Student: The target is a ribosomal protein S18 acetylase RimI-like enzyme from Paenibacillus.

Target sequence: MPETINIRPAESADLPFLWEMLFASMYTPEGEPPLSRDILARPEISKYLDDWGKEGDMAFIAVSSEGERLGSVTLRLFDPEHSGYGYVDENTPELGMAILPEHRGKGIGTLLMQRAFEELHAAGIPSVSLSVDPRNRAMKLYERFGFTEVGMSGTSITMKAQVHRSGISESRGTNT

Starting minibinder sequence: MKKMKNMSSSERKIYKAYLEIKATILRTLMRIAYEKWKASGGKNKKLENKYLDFYFELMEVRGELAQ

Predicted structure:
């Protein structure tokens, strides 16, 4: 790591940043118009952070040595009536991750994923899911953590990983 | 949401063809509404809401196609 990056639990003061990261996480295919920020007010998207602090909600912030917020990871449980795009079942939280564009390519995603898996393991949660566009470069990161395709939702694939699988949580630090 | 699981093979094929046409139309309408919104200086809430409505309707159709 070229600089010290700390991963800490999110606090209530971080909630505006989590909303910013939710917007940043949205993929827009080439040739389609960019999304308005007003999409965050639509229930299809706002459900990922609405009433943050429900049972099972977890979030972590990547911060620089100077306290600058660099990125985040969130985990939330959904149910079949109001499922997320990466929904698997009611016992598998959906992971959301985003890193500010100017801070990508520095191993922050690996650190955020490691922290999320550590906390899922400590909480006794056996699996985690996500939704990702298959053209997203993050696919390699997710595959290193044991995510495999289990379905599709629109143009995105749903991926799932086992939290306790040997070799998923052990990357010996960053090498990407 | 249609009950595609209860359709015959031929009914499902016809329904998917309908959905593909609908997706093409929605994509076009979304682009048109977006361009009108952009031309208004990005301040017309009605055009913005229409463009976002088309976006979510398109995502719903794409989700049905993936069944």
């Amino acid at each position: 790591m070229p600089e010290t990056i700390n991963i800490r639990p999110a606090e209530s003061a971080d909630l505006p940043f989590l909303w910013e990261m939710l917007f940043a996480s949205m993929y827009t295919p080439e040739g389609e118009p960019p999304l308005s920020r007003d999409i965050l007010a639509r229930p299809e998207i706002s459900k990922y952070l609405d009433d943050w602090g429900k049972e099972g909600d977890m979030a972590f912030i990547a911060v620089s040595s100077e306290g600058e917020r660099l990125g985040s990871v969130t985990l939330r449980l959904f149910d079949p009536e109001h499922s997320g795009y990466g929904y698997v079942d009611e016992n598998t939280p959906e992971l959301g991750m985003a890193i500010l564009p100017e801070h990508r390519g520095k191993g922050i995603g690996t650190l955020l994923m490691q922290r999320a898996f550590e906390e899922l393991h400590a909480a006794g949660i056996p699996s985690v899911s996500l939704s990702v566009d298959p053209r997203n470069r993050a696919m390699k990161l997710y595959e290193r953590f044991g995510f495999t395709e289990v379905g599709m939702s629109g143009t995105s694939i749903t991926m799932k990983a086992q939290v306790h699988r040997s070799g998923i949580s052990e990357s010996r630090g960053t090498n990407t | 949401m249609k009950k595609m699981k209860n359709m015959s093979s031929s009914e499902r094929k016809i329904y998917k063809a309908y959905l593909e046409i609908k997706a093409t139309i929605l994509r076009t309408l979304m682009r048109i509404a977006y361009e009108k919104w952009k031309a208004s200086g990005g301040k017309n809430k009605k055009l913005e809401n229409k463009y976002l409505d088309f976006y979510f309707e398109l995502m719903e159709v794409r989700g049905e196609l993936a069944q």

All the structures and binding outcomes we discuss come from computational prediction rather than measurement.

If M30F+N49S were adopted, would it be worth keeping for binding purposes?

Tutor: Yes, predicted binding improves, and this mutant becomes the parent sequence. The starting binder has no reliable placement on the target. Now Phe30, in its first helix, rests against target Pro33, while Ser49, in its second, grazes target Arg42. Aromatic rings pair well with proline, which may explain the gain, but neither mutation is tested alone.

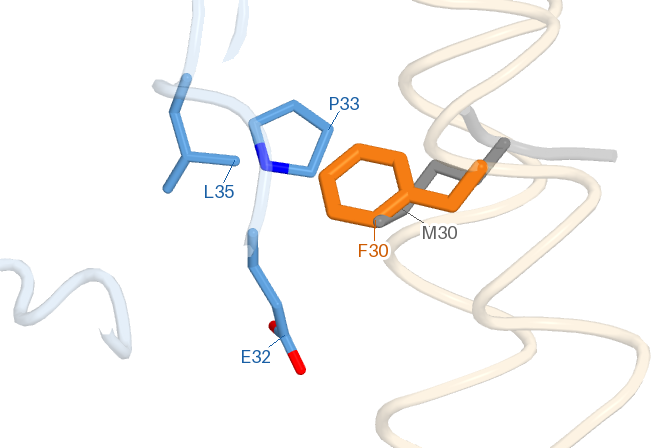
M30F beside target Glu32, Pro33 and Leu35, with the old side chain in gray, the new one in orange and target residues in blue. Only one of the repeated predictions is pictured each time, with dashes for its possible hydrogen bonds; some don't hold up in repeat predictions, and the text doesn't count them.

Student: What's the binding outcome of E48D?

Tutor: A predicted improvement, so it is carried forward. In the binder's second helix, Glu48 hydrogen-bonds to target Ser36 and lies against both that serine and the similarly charged target Asp38. The shorter Asp48 keeps the hydrogen bond and packs less against Ser36. It is still close to Asp38, so the contacts don't clearly explain the gain.

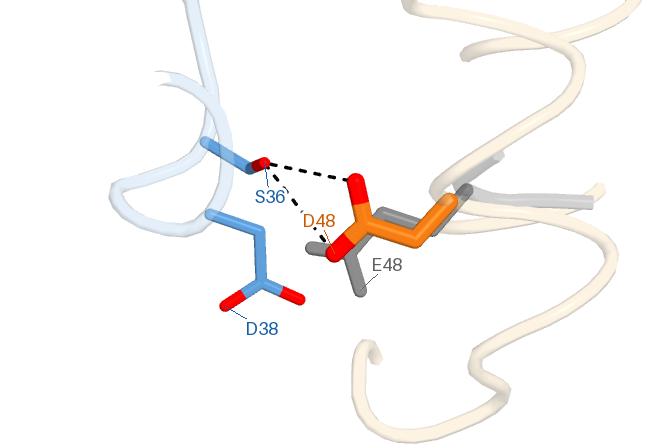
E48D with target Ser36 and Asp38.

Student: Should the F30K mutant be considered a downgrade from the parent sequence?

Tutor: Yes, a large predicted downgrade. The binder loses the ring that covers target Pro33 and no longer has a dependable docking position. A flexible, charged lysine is probably a poor substitute for a flat, nonpolar face against proline.

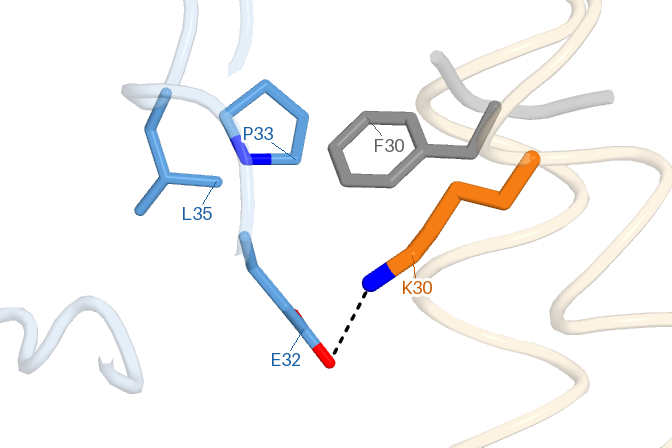
F30K near target Glu32, Pro33 and Leu35.

Student: Is Y34L+D48R+L52S predicted to be the better binder here?

Tutor: No, it is predicted to be far worse, with no convincing bound arrangement. In the parent sequence, Tyr34 lies on target Pro33 and Pro34, Asp48 bonds to target Ser36, and Leu52 sits against target Asp38 and Ile39. Losing aromatic and nonpolar packing could be costly, though the blame can't be assigned to one mutation.

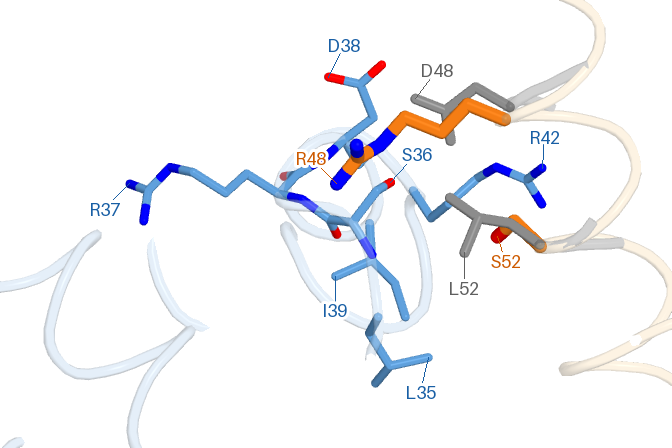
L52S and D48R overlaid on the parent's pose, near target Ser36, Asp38, Ile39 and Arg42.

Student: What's the likely effect of Y34K+D53N+A66V?

Tutor: Likely a heavy loss in binding, and the binder can't be placed with confidence. The mutations remove its Tyr34 ring from the target prolines, neutralize its Asp53, which forms a salt bridge with target Arg42, and enlarge its Ala66, which touches target Met152. Any of these might contribute.

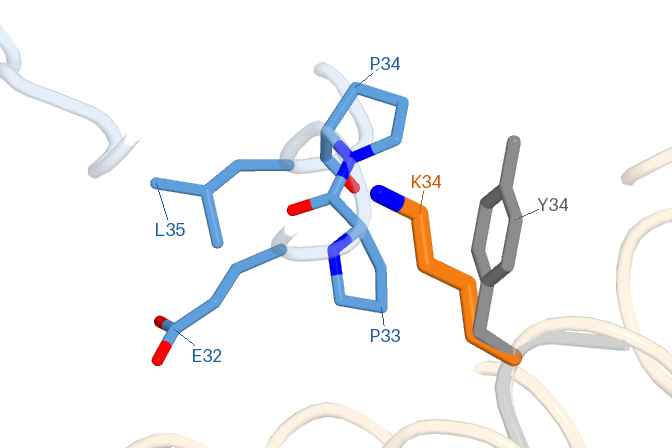
Y34K overlaid on the parent's pose, beside target Glu32, Pro33, Pro34 and Leu35.

Student: Would K45N+Y51L+F56Y be worth keeping?

Tutor: No, predicted binding declines sharply, and no reliable complex emerges. Along the parent's second helix, Lys45 forms a salt bridge with target Asp38, Tyr51 hydrogen-bonds to the target backbone at Pro34 and Ser36, and Phe56 nestles among target Ile39, Arg42, Glu44 and Ile45. The mutant drops the charge, removes the bonding hydroxyl and adds a polar group to the nestled ring, so the effects can't be separated.

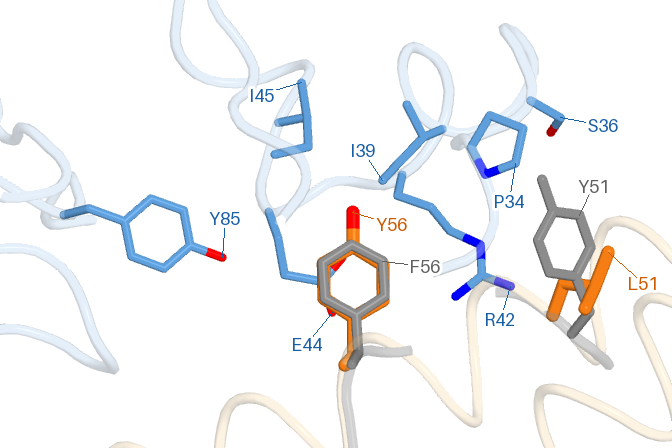
F56Y and Y51L overlaid on the parent's pose, with target Pro34, Ser36, Ile39 and Ile45.

Student: What's the outcome of Y51E for binding?

Tutor: A large predicted reduction. Binder Tyr51 lies against target Ser36 and bonds to the backbone there and at Pro34, whereas Glu51 only brushes those residues. Binder Leu52 picks up contact with target Arg42, apparently too little to compensate. This loop seems to suit tyrosine's reach and hydroxyl, which can donate a hydrogen bond as a carboxylate cannot.

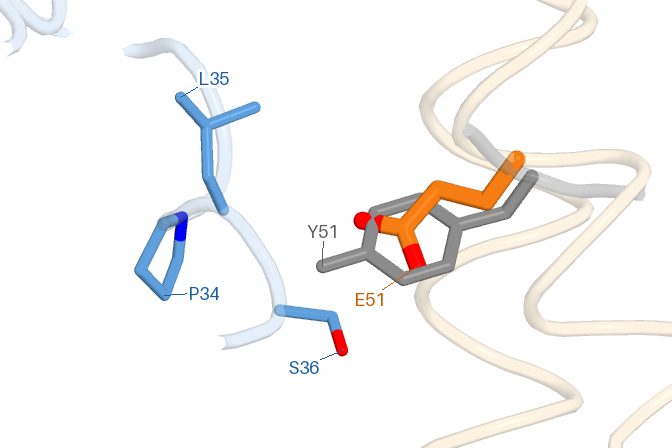
Y51E beside target Pro34, Leu35 and Ser36.

Student: Does F56N count as a downgrade from the parent sequence?

Tutor: Yes, a severe one in the prediction, leaving the binder without a settled position. Its Phe56 spans target Ile39, Arg42, Glu44 and Ile45. Small, polar asparagine presumably can't cover the isoleucines as the ring does.

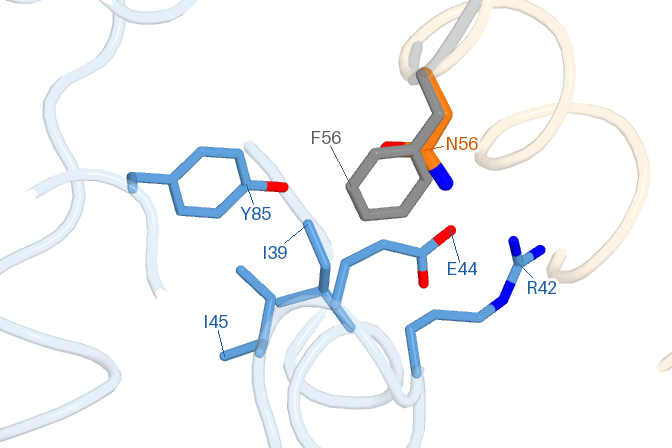
F56N overlaid on the parent's pose, among target Ile39, Arg42, Glu44, Ile45 and Tyr85.

Student: Is the F30Y mutant predicted to bind better?

Tutor: No, it is predicted to be worse. Binder Tyr30 still lies on target Pro33 and even adds a hydrogen bond to its backbone, so the contacts alone don't explain the loss. Perhaps that bond fails to repay the cost of taking water away from the hydroxyl. Keeping a ring here does less harm than lysine, but phenylalanine stays.

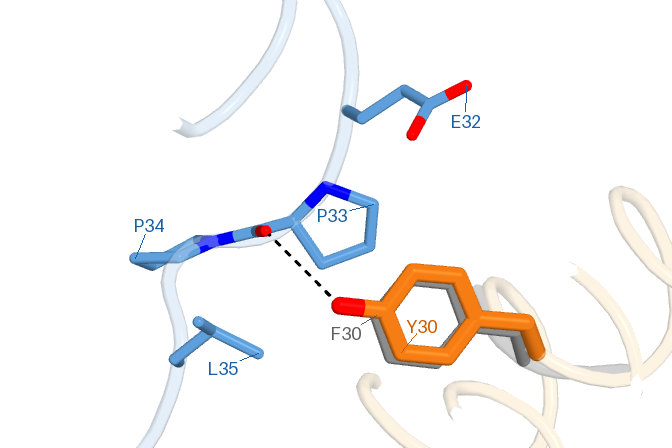
F30Y with target Glu32, Pro33, Pro34 and Leu35.

Student: What effect is Y34M+S49Q+F56K likely to have?

Tutor: Likely a major loss in binding, with no trustworthy placement. The binder gives up its rings on the target prolines and isoleucines, and its small Ser49 beside target Arg42 grows larger. The result fits the sensitivity of Phe56 seen with asparagine, although the other mutations may matter too.

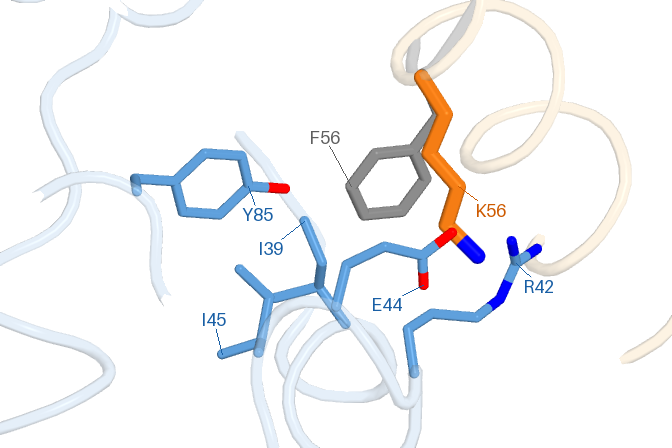
F56K overlaid on the parent's pose, near target Ile39, Arg42, Glu44 and Ile45.

Student: If L52D were adopted, would it be worth keeping?

Tutor: No, modelled binding falls steeply and the docking becomes uncertain. Binder Leu52 presses against Asp38 and Ile39 in a target helix. Aspartate would offer the isoleucine less nonpolar surface and put a negative charge beside Asp38, both plausible penalties.

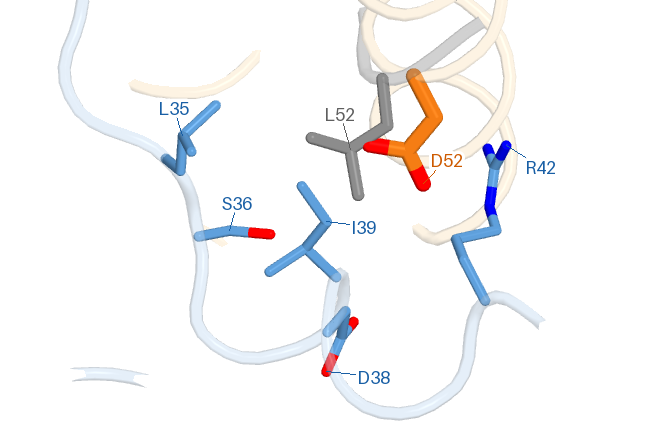
L52D overlaid on the parent's pose, beside target Asp38, Ile39 and Arg42.

Student: What's the binding outcome of R31M+Y51L+L52N?

Tutor: A large predicted reduction, without a well-defined complex. The parent's Arg31 bonds to the backbone of target Gly31 and leans on target Pro33. Methionine can't provide that bond, but the binder also loses Tyr51 and Leu52, each sensitive to replacement on its own. We therefore learn little about position 31.

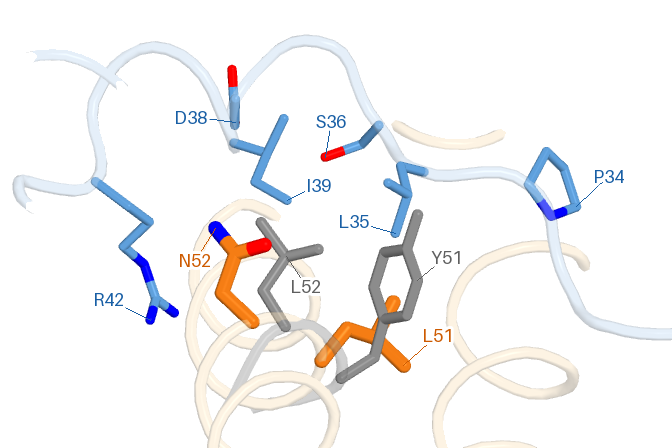
L52N and Y51L overlaid on the parent's pose, with target Pro34, Ser36, Asp38 and Ile39.

Student: Should we consider D53T a downgrade?

Tutor: Yes, it is a predicted downgrade. The salt bridge from binder Asp53 to target Arg42 becomes a hydrogen bond from neutral Thr53. Since the contact survives, the negative charge itself appears useful.

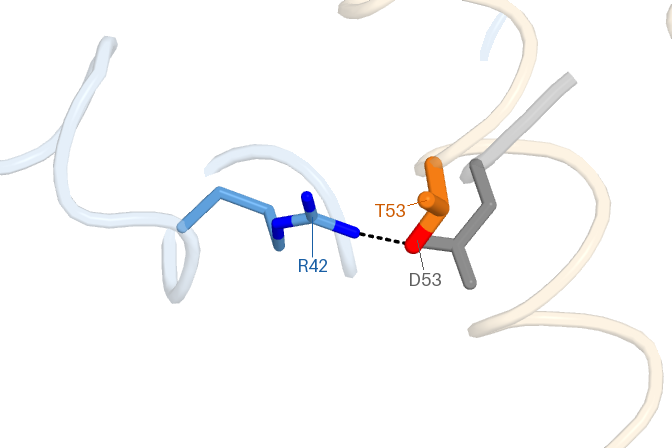
D53T with target Arg42.

Student: Is R12K+R31I+A66S predicted to be the better binder?

Tutor: Yes, it is predicted to be better, and it becomes the parent sequence. Binder position 12 makes no lasting target contact before or after. Binder Ile31 keeps the packing on target Pro33 but loses arginine's bond to the Gly31 backbone. Binder Arg27 now supplies that bond and also lies against target Glu32, forming a salt bridge. Binder Ser66 retains alanine's contact with target Met152 and adds a hydrogen bond to its backbone. Either region could account for the gain.

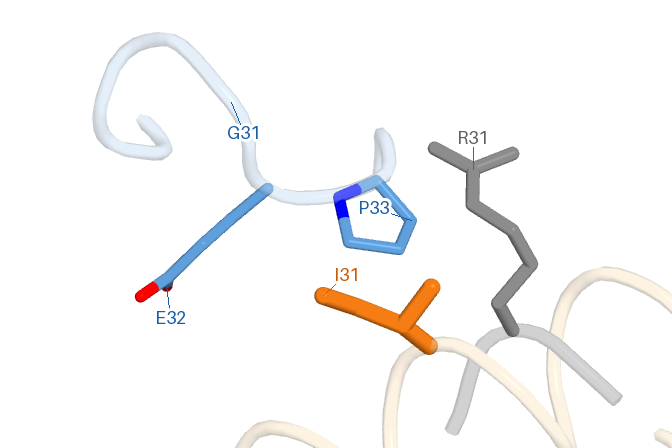
R31I beside target Gly31, Glu32 and Pro33.

Student: What's the likely effect of Y34F+R62Q?

Tutor: Likely a large loss in binding, with the binder docked differently. In the parent sequence, Tyr34 covers the target prolines, while Arg62 forms a salt bridge with target Glu32 and meets target Gly154 through packing and a backbone hydrogen bond. In the mutant, Phe34 lies on target Trp19 and Leu40, and Gln62 bonds to target Arg69 and the Ala13 backbone. The lost charge or the lost hydroxyl may help specify the original site.

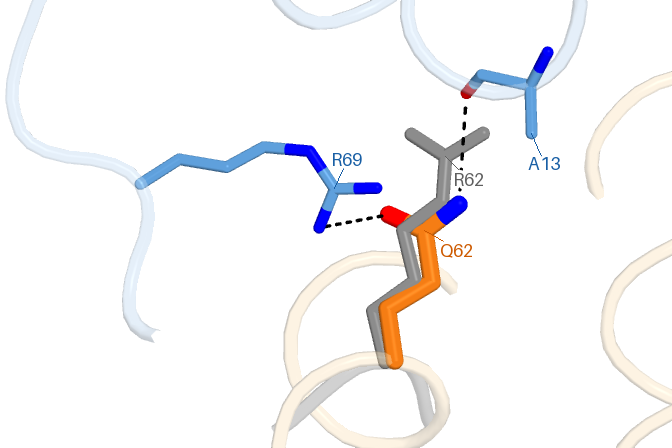
R62Q near target Ala13 and Arg69, with the parent binder overlaid on the mutant's pose.

Student: Would I31E be worth adopting?

Tutor: No, predicted binding declines greatly, and the binder has no clear resting place. Its Ile31 sits on target Pro33, as arginine does earlier, so the position can tolerate a charged residue. A negative charge may be the trouble, given the neighboring target Glu32.

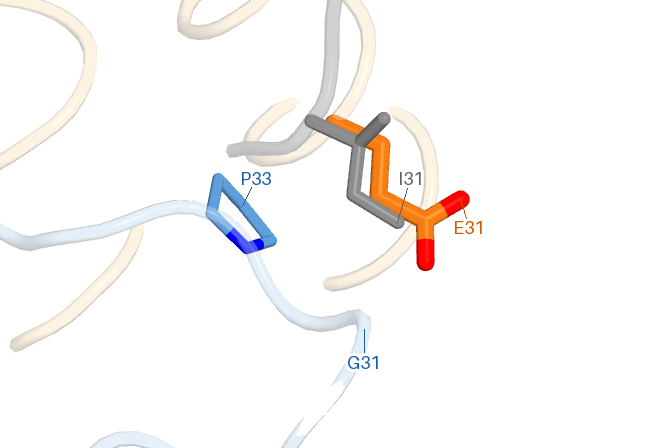
I31E with target Gly31 and Pro33.

Student: What's the binding outcome of G63R?

Tutor: A predicted improvement, and the mutation is kept. Like the glycine it replaces, binder Arg63 only skims target Ser153 and Gly154. However, binder Ser66 gains packing on Gly154 and a hydrogen bond to its backbone. The benefit may be indirect: arginine favors a helix more than glycine does and could steady this end of the binder.

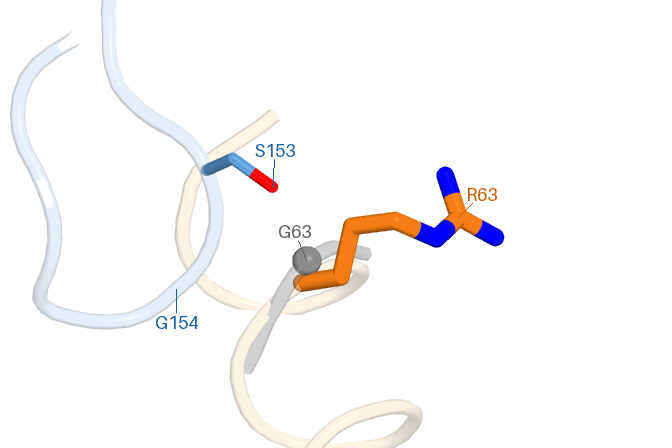
G63R beside target Ser153 and Gly154.

Student: Which design comes out best overall?

Tutor: That last mutant, which carries R12K+M30F+R31I+E48D+N49S+G63R+A66S. It is predicted to bind far better than the start, with a confidently modelled interface.

Final sequence: MKKMKNMSSSEKKIYKAYLEIKATILRTLFIIAYEKWKASGGKNKKLDSKYLDFYFELMEVRRELSQ

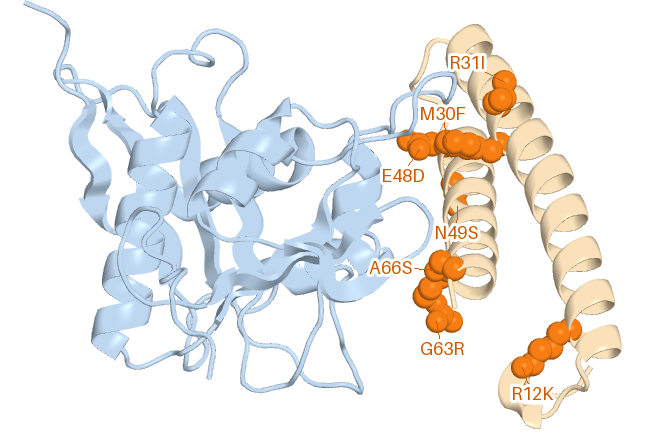
The final complex, with the target in pale blue, the binder in pale orange and side chains that differ from the start as orange spheres.

Student: So what does this target want from a binder?

Tutor: The predictions favor aromatic and nonpolar side chains along the target's proline-containing loop and the helical residues after it. The binder's first helix covers target Pro33 and Pro34 with Phe30, Ile31 and Tyr34. On its second, Tyr51 bonds to the loop backbone, while Leu52, Tyr55 and Phe56 gather around target Ile39. Single mutations support the choices at 30, 31, 51, 52 and 56; Tyr34 changes only in combinations, and Tyr55 is untested.

Around that core, they favor binder Asp53 opposite target Arg42, aspartate over glutamate at binder position 48, and arginine over glycine at 63. The final model also pairs binder Lys45 with target Asp38, binder Arg27 and Arg62 with target Glu32, and binder Ser49 and Ser66 with target Arg42 and Gly154 respectively, though their separate contributions are unknown.

The predictions argue against lysine at binder position 30, acidic residues at 31, 51 or 52, a small polar residue at 56, and losing the charge at 53. Even an added hydrogen bond is no guarantee: at position 30, they prefer plain phenylalanine to tyrosine.